Edits to an antibody Fv against a heavy-metal-associated domain

The target was a heavy-metal-associated domain-containing protein from Armatimonadota.

Target sequence: MATETVAFVAPDIHCDGCATSIRRSLGKMAGVQAVDVHVGDRTVTVSFDPGVISPASLRERLEQAGFPAE

Starting Fv, numbered sequentially along each chain: VH: EVKLVESGGGLVKPGGSLKLSCTASGITFSSRTMSWVRQIPEKRLEWVASITPDGNIYYPDSVKGRFTISRDNVRNILYLQMSSLRSEDTALYYCARPFTFSYWGQGTLVTVSS VL: DIVMTQAAFSNPVTLGTSASISCRSTKSVEDDGGITFLYWYLQKPGQSPQLLIYQASILASGVPDRFSSSGSGTDFTLRISRVEAEDVGVYYCAQGLNYRWTFGGGTKLEIK

This is the structural model for those sequences.
Amino acid sequence: MATETVAFVAPDIHCDGCATSIRRSLGKMAGVQAVDVHVGDRTVTVSFDPGVISPASLRERLEQAGFPAE
Amino acid sequence: EVKLVESGGGLVKPGGSLKLSCTASGITFSSRTMSWVRQIPEKRLEWVASITPDGNIYYPDSVKGRFTISRDNVRNILYLQMSSLRSEDTALYYCARPFTFSYWGQGTLVTVSS
Amino acid sequence: DIVMTQAAFSNPVTLGTSASISCRSTKSVEDDGGITFLYWYLQKPGQSPQLLIYQASILASGVPDRFSSSGSGTDFTLRISRVEAEDVGVYYCAQGLNYRWTFGGGTKLEIK
């Protein structure tokens, strides 16, 4: 029902393999509806259900995957 | 540029206490998991504590109950309060992020000896 | 706790040839969400550790592509093609599953 969008700048994104890893790692989380990774801008955009998951949880998962956000 | 600087190491007797500090600059400190890792002279790296941005705290059994990690997100300082120190706690203590954007300080030496 | 095991010394290698360093864990280091929490670090003499590889296979920024890692489950190998003098040091594997980090004992790269 509810959908919010958050964008992260993750400076360590440097290749298509990074983007694939991020999509997989975030995409499997409950409440995540879409993950868009833009390698050129080093940006991750996530659509999510705020009743299920928070931006803080998304930020933590990015850190675990190796791409800490600014 | 990210810079981590540890301080507070020194000589302490068994059973004693010591508080380590790590000053961070060049990083969004409050949004990062921070860790302490120690290196026993000549050899082994051993993780001793982590604290997440949300305040979740993790320790291995070897230090649980004796060490307390904390952070000051205003001053960008990571702390390690050590108590009930033992000779096996003698090590070089690094402030670190051992995940993929790995920053390590130069370490601060803790010597536990009679 | 997951124990990470490495031999203390590599097989000695000649500069310009390949080296392999093995690491074994007592349990899988992969979580349900698809991250393999396996990491390789190099500690050069007198320096702090530096990250080489994360998620078992992804090169850290600035690491030359002559470094690679393979393996899955509990058995992992770091490979260095065309070993250079600057590669001398101790290589550590580590795992970080469930925020409970453990490190291998380190493998010293030996040059003939």
């Amino acid at each position: 029902m509810a959908t919010e969008t958050v964008a992260f700048v993750a400076p360590d994104i440097h290749c298509d393999g990074c983007a694939t890893s991020i999509r997989r790692s975030l995409g499997k989380m409950a409440g995540v509806q879409a993950v868009d990774v833009h390698v050129g801008d080093r940006t991750v955009t996530v659509s999510f259900d705020p009743g299920v998951i928070s931006p803080a949880s998304l930020r933590e998962r990015l850190e675990q995957a190796g791409f800490p956000a600014e | 540029e990210v810079k981590l600087v540890e301080s507070g190491g020194g000589l302490v007797k068994p059973g004693g206490s010591l508080k380590l500090s790590c000053t961070a600059s060049g990083i969004t400190f409050s949004s990062r998991t921070m860790s302490w890792v120690r290196q026993i002279p000549e050899k082994r790296l051993e993780w001793v504590a982590s604290i997440t941005p949300d305040g979740n705290i993790y320790y291995p059994d070897s230090v649980k109950g004796r060490f307390t990690i904390s952070r000051d997100n205003v001053r960008n300082i990571l702390y390690l309060q050590m108590s009930s120190l033992r000779s096996e706690d003698t090590a070089l203590y690094y402030c670190a992020r051992p995940f993929t954007f790995s920053y390590w300080g130069q370490g601060t030496l803790v010597t536990v000896s009679s | 706790d997951i124990v990470m095991t490495q031999a203390a010394f590599s097989n000695p290698v000649t500069l310009g040839t390949s080296a392999s360093i093995s690491c074994r864990s007592t349990k899988s280091v992969e979580d349900d969400g698809g991250i393999t929490f396996l990491y390789w670090y190099l500690q050069k003499p007198g320096q702090s550790p530096q990250l080489l590889i994360y998620q078992a296979s992804i090169l850290a920024s600035g690491v030359p592509d002559r470094f690679s890692s393979s393996g899955s489950g509990t058995d992992f190998t770091l490979r260095i093609s065309r070993v250079e003098a600057e590669d001398v040091g101790v290589y550590y594997c580590a795992q970080g599953l469930n925020y409970r980090w453990t490190f291998g004992g380190g493998t010293k790269l030996e040059i003939k």

All structures and binding effects described here were predicted by computation, not measured in a laboratory.

Trial 1. With lysine in place of heavy Arg32, in CDR-H1, the binder was predicted to bind more loosely than the starting design. Arginine had packed against target Pro68 and hydrogen-bonded to the Ala69 backbone, whereas lysine only grazed target Glu60 and Glu63. The pose shifted, and heavy Thr33 moved its backbone hydrogen bond from Glu63 to Glu60. The rearrangement may have mattered more than the lost arginine contacts. The starting design remained the running best.

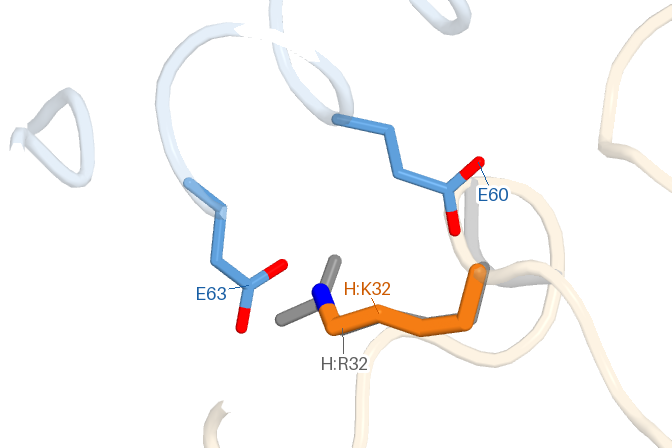
Lysine in place of heavy Arg32 near target Glu60 and Glu63, with the old binder laid onto the new pose (old side chain gray, new orange, target blue). Dashes in these pictures mark polar contacts in a single prediction; the text follows the consensus of the predictions, so the two can differ.

Trial 2. Glycine was tried in place of heavy Pro98, in CDR-H3; modelled binding rose. Proline had made no steady contact, and glycine merely brushed target Glu63. Heavy Thr100 stopped packing on target Gly66, but light Tyr54 and Gln55 gained packing on target Ala65, and light Ile58 on Phe67. A small, flexible residue may have let the loop settle better. This variant became the running best.

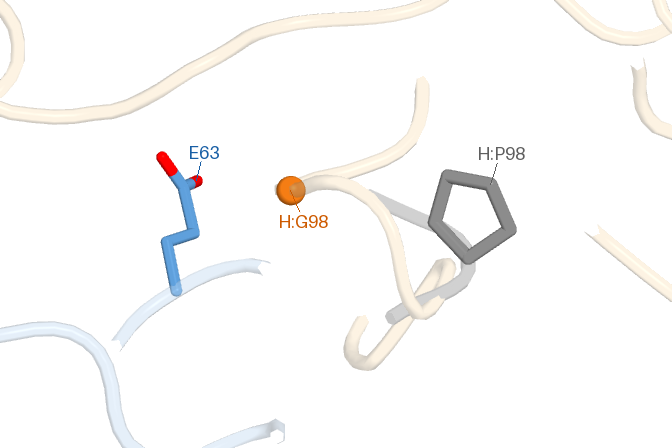
Glycine in place of heavy Pro98 near target Glu63, with the old binder laid onto the new pose.

Trial 3. With threonine in place of both light Gly34 (CDR-L1) and light Tyr54 (framework), the predicted interface was plausibly less stable. Gly34 had lain loosely against the target, while Thr34 packed on target Arg24 and Lys28 and hydrogen-bonded to the Arg24 backbone. Thr54, however, hardly reached target Gly66, where tyrosine had covered Ala65, Gly66 and Phe67. Losing that cover may have outweighed the gain, although neither edit was tested alone. Both were discarded.

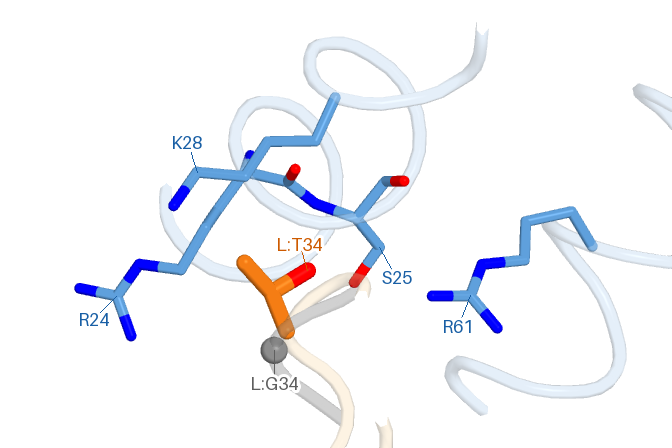
Threonine in place of light Gly34, with target Arg24, Ser25, Lys28 and Arg61.

Trial 4. Given isoleucine in place of heavy Phe99 (CDR-H3) and leucine in place of light Tyr54, the binder was predicted to bind more tightly. Both residues packed on less: Ile99 kept target Glu63 but lost Gln64, and Leu54 kept only target Gly66. Elsewhere, light Ser61 gained packing on target His14, and heavy Asp54 no longer lay close to the like-charged target Glu60. These changes may have helped, but neither edit could be credited individually. Both entered the running best.

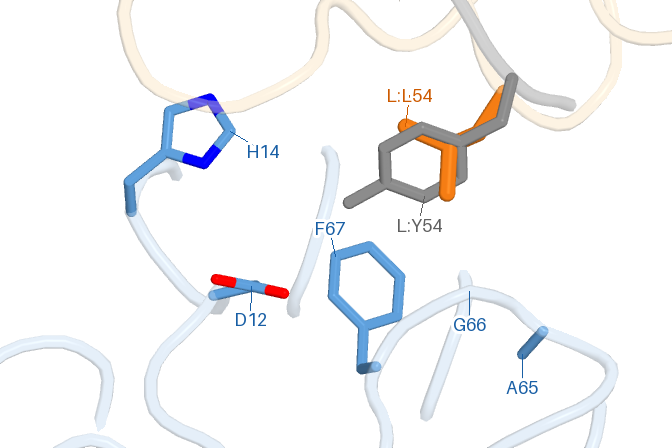
Leucine in place of light Tyr54, with target Asp12, His14, Ala65, Gly66 and Phe67.

Trial 5. Tyrosine was tried in place of heavy Ile99; computed binding rose sharply. Isoleucine had packed only on target Glu63. Tyrosine packed on both Glu63 and Gln64 and made a backbone hydrogen bond to Glu63, while light Leu54 extended its packing to target Phe67. A broad ring with a polar tip plausibly suited these exposed helical residues, covering their aliphatic stems while tolerating water. The edit was carried forward.

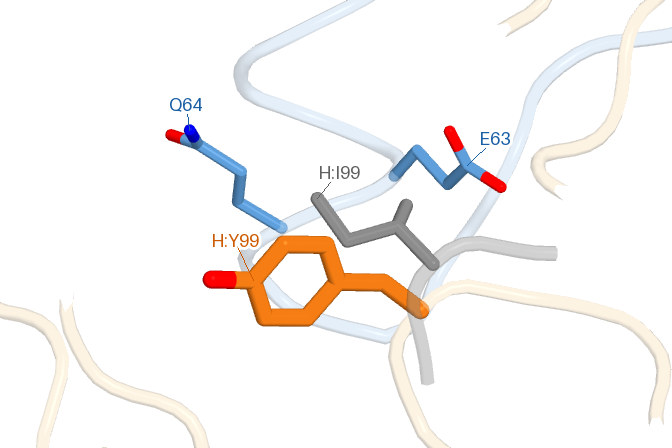
Tyrosine in place of heavy Ile99, with target Glu63 and Gln64.

Trial 6. With serine in place of heavy Arg32, the modelled interface was about as stable as before. Serine gave up the contacts with target Pro68 and Ala69 and only skimmed Glu63, and heavy Tyr99 lost its backbone hydrogen bond. In possible compensation, heavy Arg97 formed a salt bridge with target Asp12 and light Ile58 packed on target Gly17. Arginine thus appeared dispensable here, but the running best was unchanged.

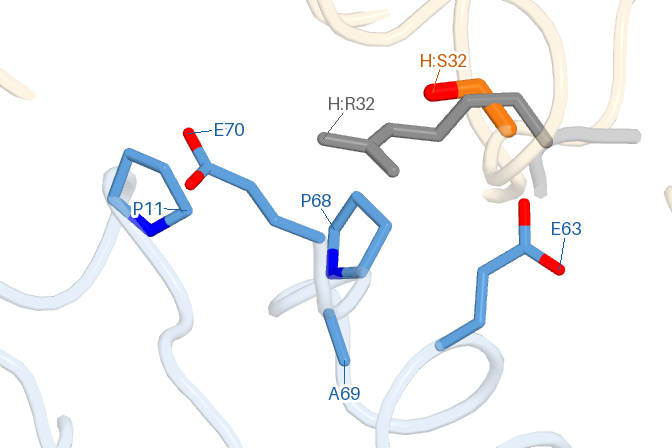
Serine in place of heavy Arg32, with target Pro11, Glu63, Pro68, Ala69 and Glu70.

Trial 7. With aspartate in place of light Leu54, the binder was expected to bind more loosely. Leucine had packed on target Gly66 and Phe67; aspartate scarcely met Gly66. Light Ile58 also lost Phe67, and hydrogen bonds from light Gly34 to target Arg24 and from light Gln55 to target Ser21 disappeared, although the heavy chain gained some packing. A short, charged side chain was probably a poor partner for this nonpolar patch. Leucine was retained.

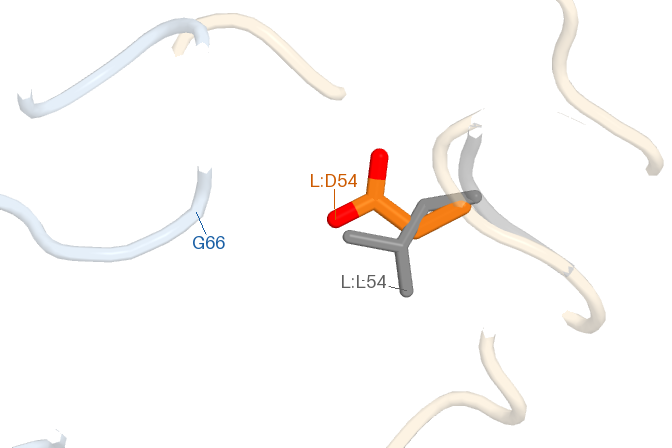
Aspartate in place of light Leu54 near target Gly66, with the old binder laid onto the new pose.

Trial 8. Phenylalanine was tried in place of light Leu54; predicted binding held steady. The ring preserved the packing on target Gly66 and Phe67 and added Ala65. The site seemed to need a sizeable hydrophobic group, with no evident advantage for an aromatic one. The running best kept leucine.

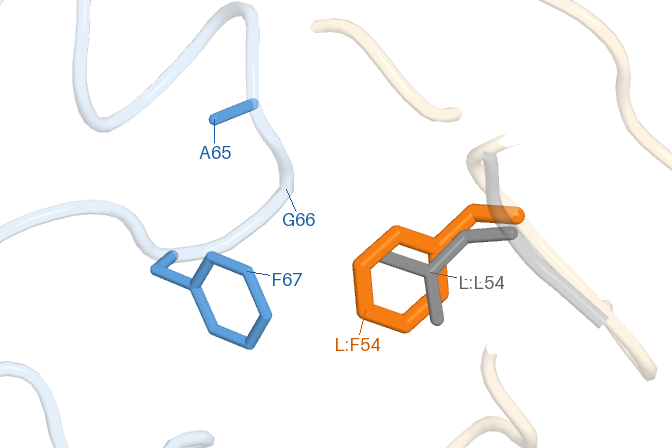
Phenylalanine in place of light Leu54, with target Ala65, Gly66 and Phe67.

Trial 9. With lysine in place of heavy Tyr99, the computed interface was plausibly less stable. Lysine still packed on target Glu63 and Gln64, but the backbone hydrogen bond was lost, and it formed no salt bridge despite the nearby glutamates. Heavy Arg97 gained one with target Asp12. The flexible chain probably covered the helix less well than the ring. Tyrosine was retained.

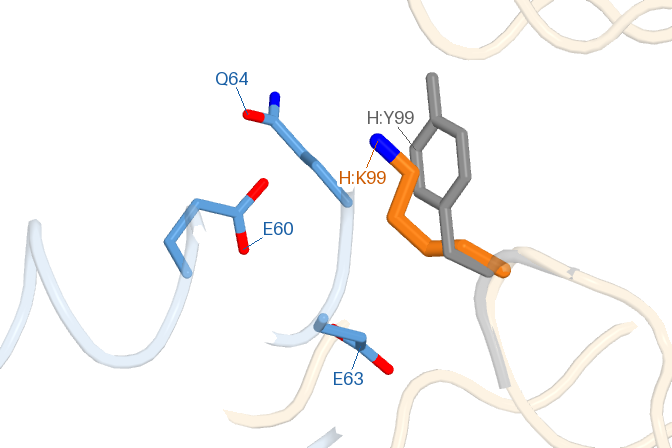
Lysine in place of heavy Tyr99, with target Glu60, Glu63 and Gln64.

Trial 10. Given aspartate in place of light Gly33, in CDR-L1, the binder was predicted to bind more loosely. The backbone hydrogen bond to target Arg61 persisted, and the carboxylate gained no salt bridge. The contacts did not explain the result, though the loop may have needed glycine's conformational freedom. The edit was dropped.

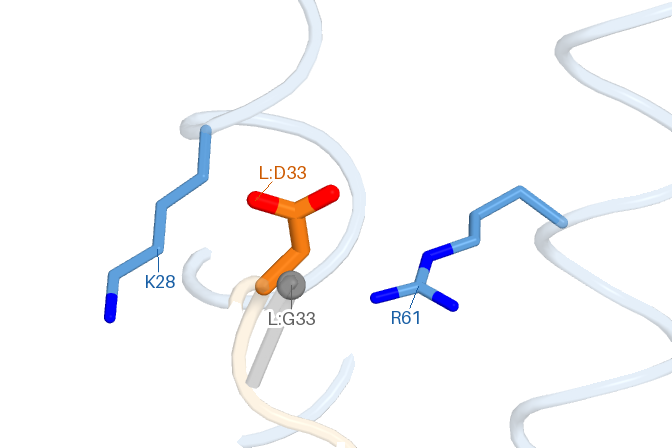
Aspartate in place of light Gly33, with target Lys28 and Arg61.

Trial 11. Tyrosine was tried in place of light Ala60, in CDR-L2; modelled binding stayed about level. Alanine had grazed target His14, and tyrosine did no more than graze His14 and Asp12, while light Ser61 lost its packing on His14. The added bulk apparently found no surface to settle against. Alanine stayed in the running best.

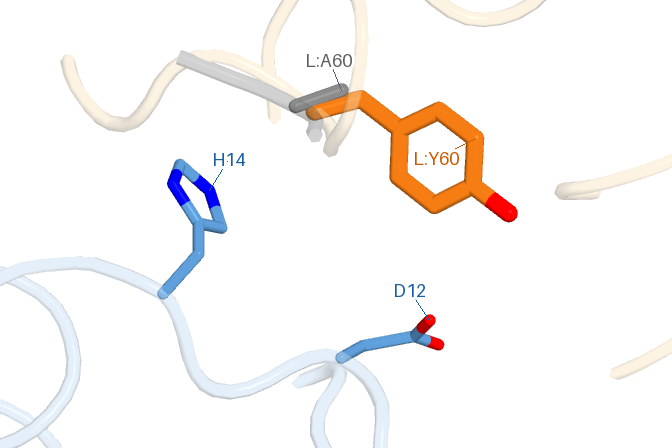
Tyrosine in place of light Ala60, with target Asp12 and His14.

Trial 12. With arginine in place of heavy Gly98, the predicted interface was plausibly less stable. Glycine had brushed target Glu63, whereas arginine found no steady partner. Heavy Tyr99 lost its backbone hydrogen bond, although heavy Thr28, Arg97 and Thr100 gained contacts. Together with the earlier proline, this suggested that the loop sat best without a side chain here. Glycine was retained.

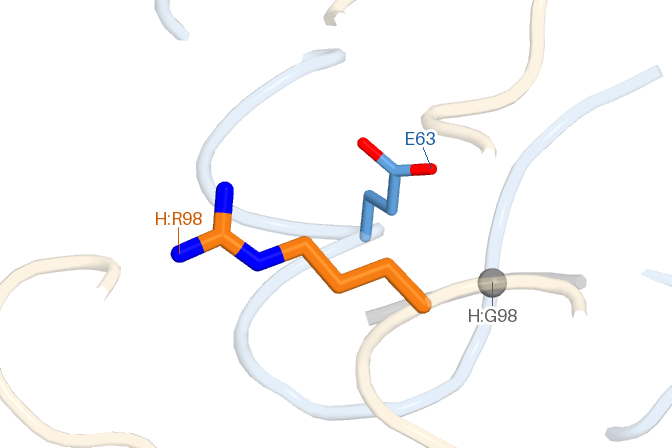
Arginine in place of heavy Gly98, with target Glu63.

Trial 13. With glycine in place of heavy Ser31 (CDR-H1) and phenylalanine in place of light Ile35 (CDR-L1), the binder was predicted to bind far more loosely. Heavy position 31 exchanged faint contact with target Ala69 and Glu70 for faint contact with Glu63. Phe35 packed on the same target residues as isoleucine: Ser25, Arg61, Gln64 and Ala65. The ring may have crowded this site between helices, or glycine may have loosened CDR-H1, but the contacts did not settle the cause. Neither edit was kept.

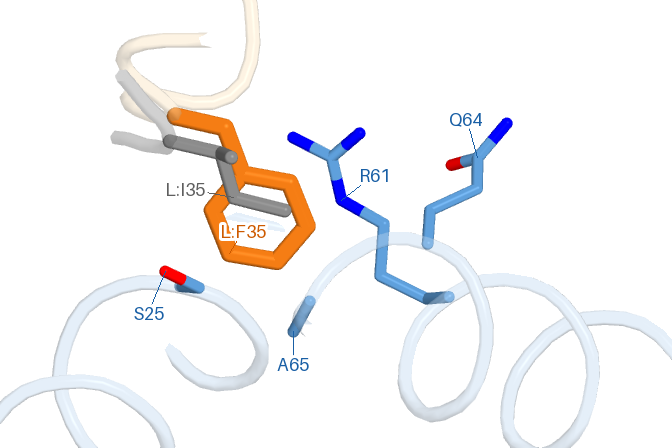
Phenylalanine in place of light Ile35, with target Ser25, Arg61, Gln64 and Ala65.

Trial 14. Threonine was tried in place of light Asp32, in CDR-L1; computed binding held steady. Both residues made only marginal contact with target Lys28, so the negative charge had probably contributed little. The running best was unchanged.

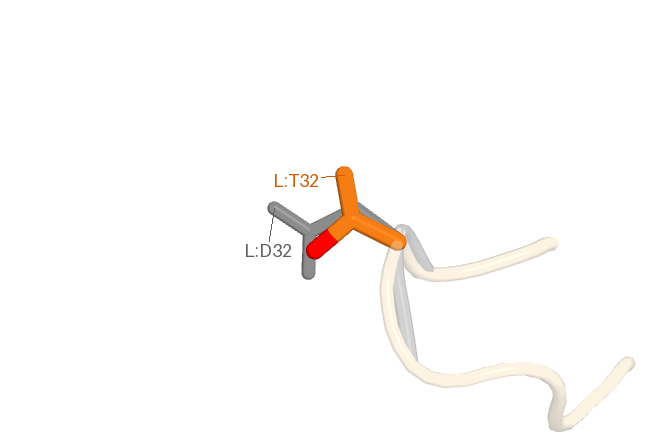
Threonine in place of light Asp32, with no target residue close enough to be drawn.

Trial 15. With arginine in place of light Ser61, in CDR-L2, the modelled interface was about as stable as before. Arginine kept the packing on target His14 and added a hydrogen bond to the target Pro11 backbone, but brought its charge close to target Arg42. Repulsion may have cancelled the gain. Serine was retained.

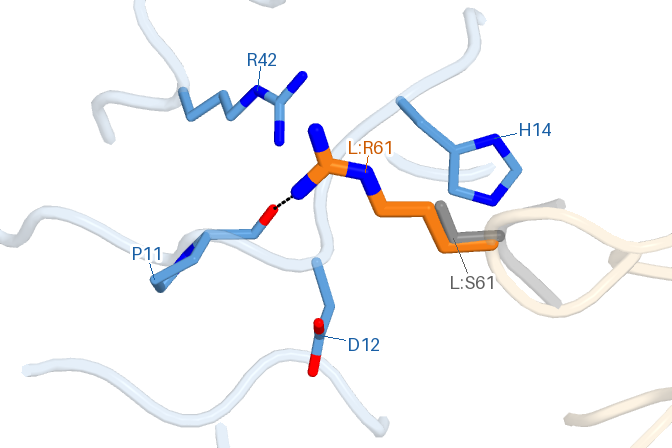
Arginine in place of light Ser61, with target Pro11, Asp12, His14 and Arg42.

The best design overall came from trial 5. It carried glycine in place of heavy Pro98, tyrosine in place of heavy Phe99 and leucine in place of light Tyr54. Its interface was confidently modelled, and it was predicted to bind far better than the starting design.

Final Fv: VH: EVKLVESGGGLVKPGGSLKLSCTASGITFSSRTMSWVRQIPEKRLEWVASITPDGNIYYPDSVKGRFTISRDNVRNILYLQMSSLRSEDTALYYCARGYTFSYWGQGTLVTVSS VL: DIVMTQAAFSNPVTLGTSASISCRSTKSVEDDGGITFLYWYLQKPGQSPQLLILQASILASGVPDRFSSSGSGTDFTLRISRVEAEDVGVYYCAQGLNYRWTFGGGTKLEIK

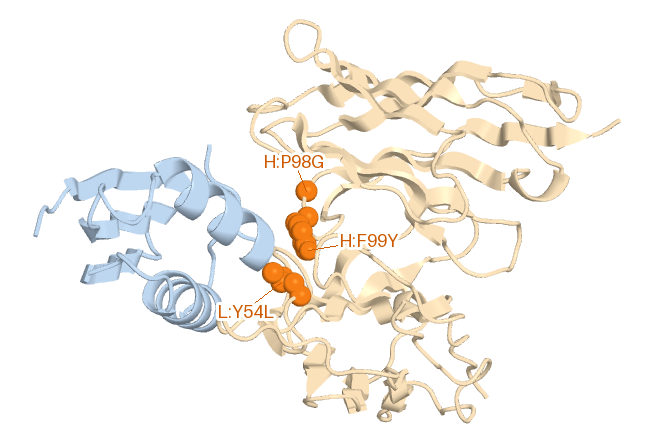
The final complex, with the target pale blue, the binder pale orange and side chains that differ from the start as orange spheres.

The predictions favored a binder centred on the target helix bearing Glu60 to Ala65 and the loop after it. The clearest preferences were tyrosine at heavy 99 over target Glu63 and Gln64, glycine beside it at heavy 98, and leucine or phenylalanine at light 54 against target Gly66 and Phe67. Light Ile35 packed between the helices, and light Gly33 and Gly34 offered backbone hydrogen bonds to target Arg61 and Arg24.

Several supporting contacts were never edited: heavy Thr33 hydrogen-bonded to target Glu63, light Tyr99 to Glu60 and Gln64, and light Gln55 to Ser21 and Ala65, while light Asp31 formed a salt bridge with Arg61. Light positions 32, 60 and 61 each tolerated a substitution without predicted gain, as did heavy 32 with serine.

The predictions disfavored lysine at heavy 32 or 99, arginine at heavy 98, aspartate at light 33 or 54 and, most strongly, phenylalanine at light 35 combined with glycine at heavy 31. Close packing and flexible loop positions appeared to serve this target better than added charge, even where an opposite charge lay nearby.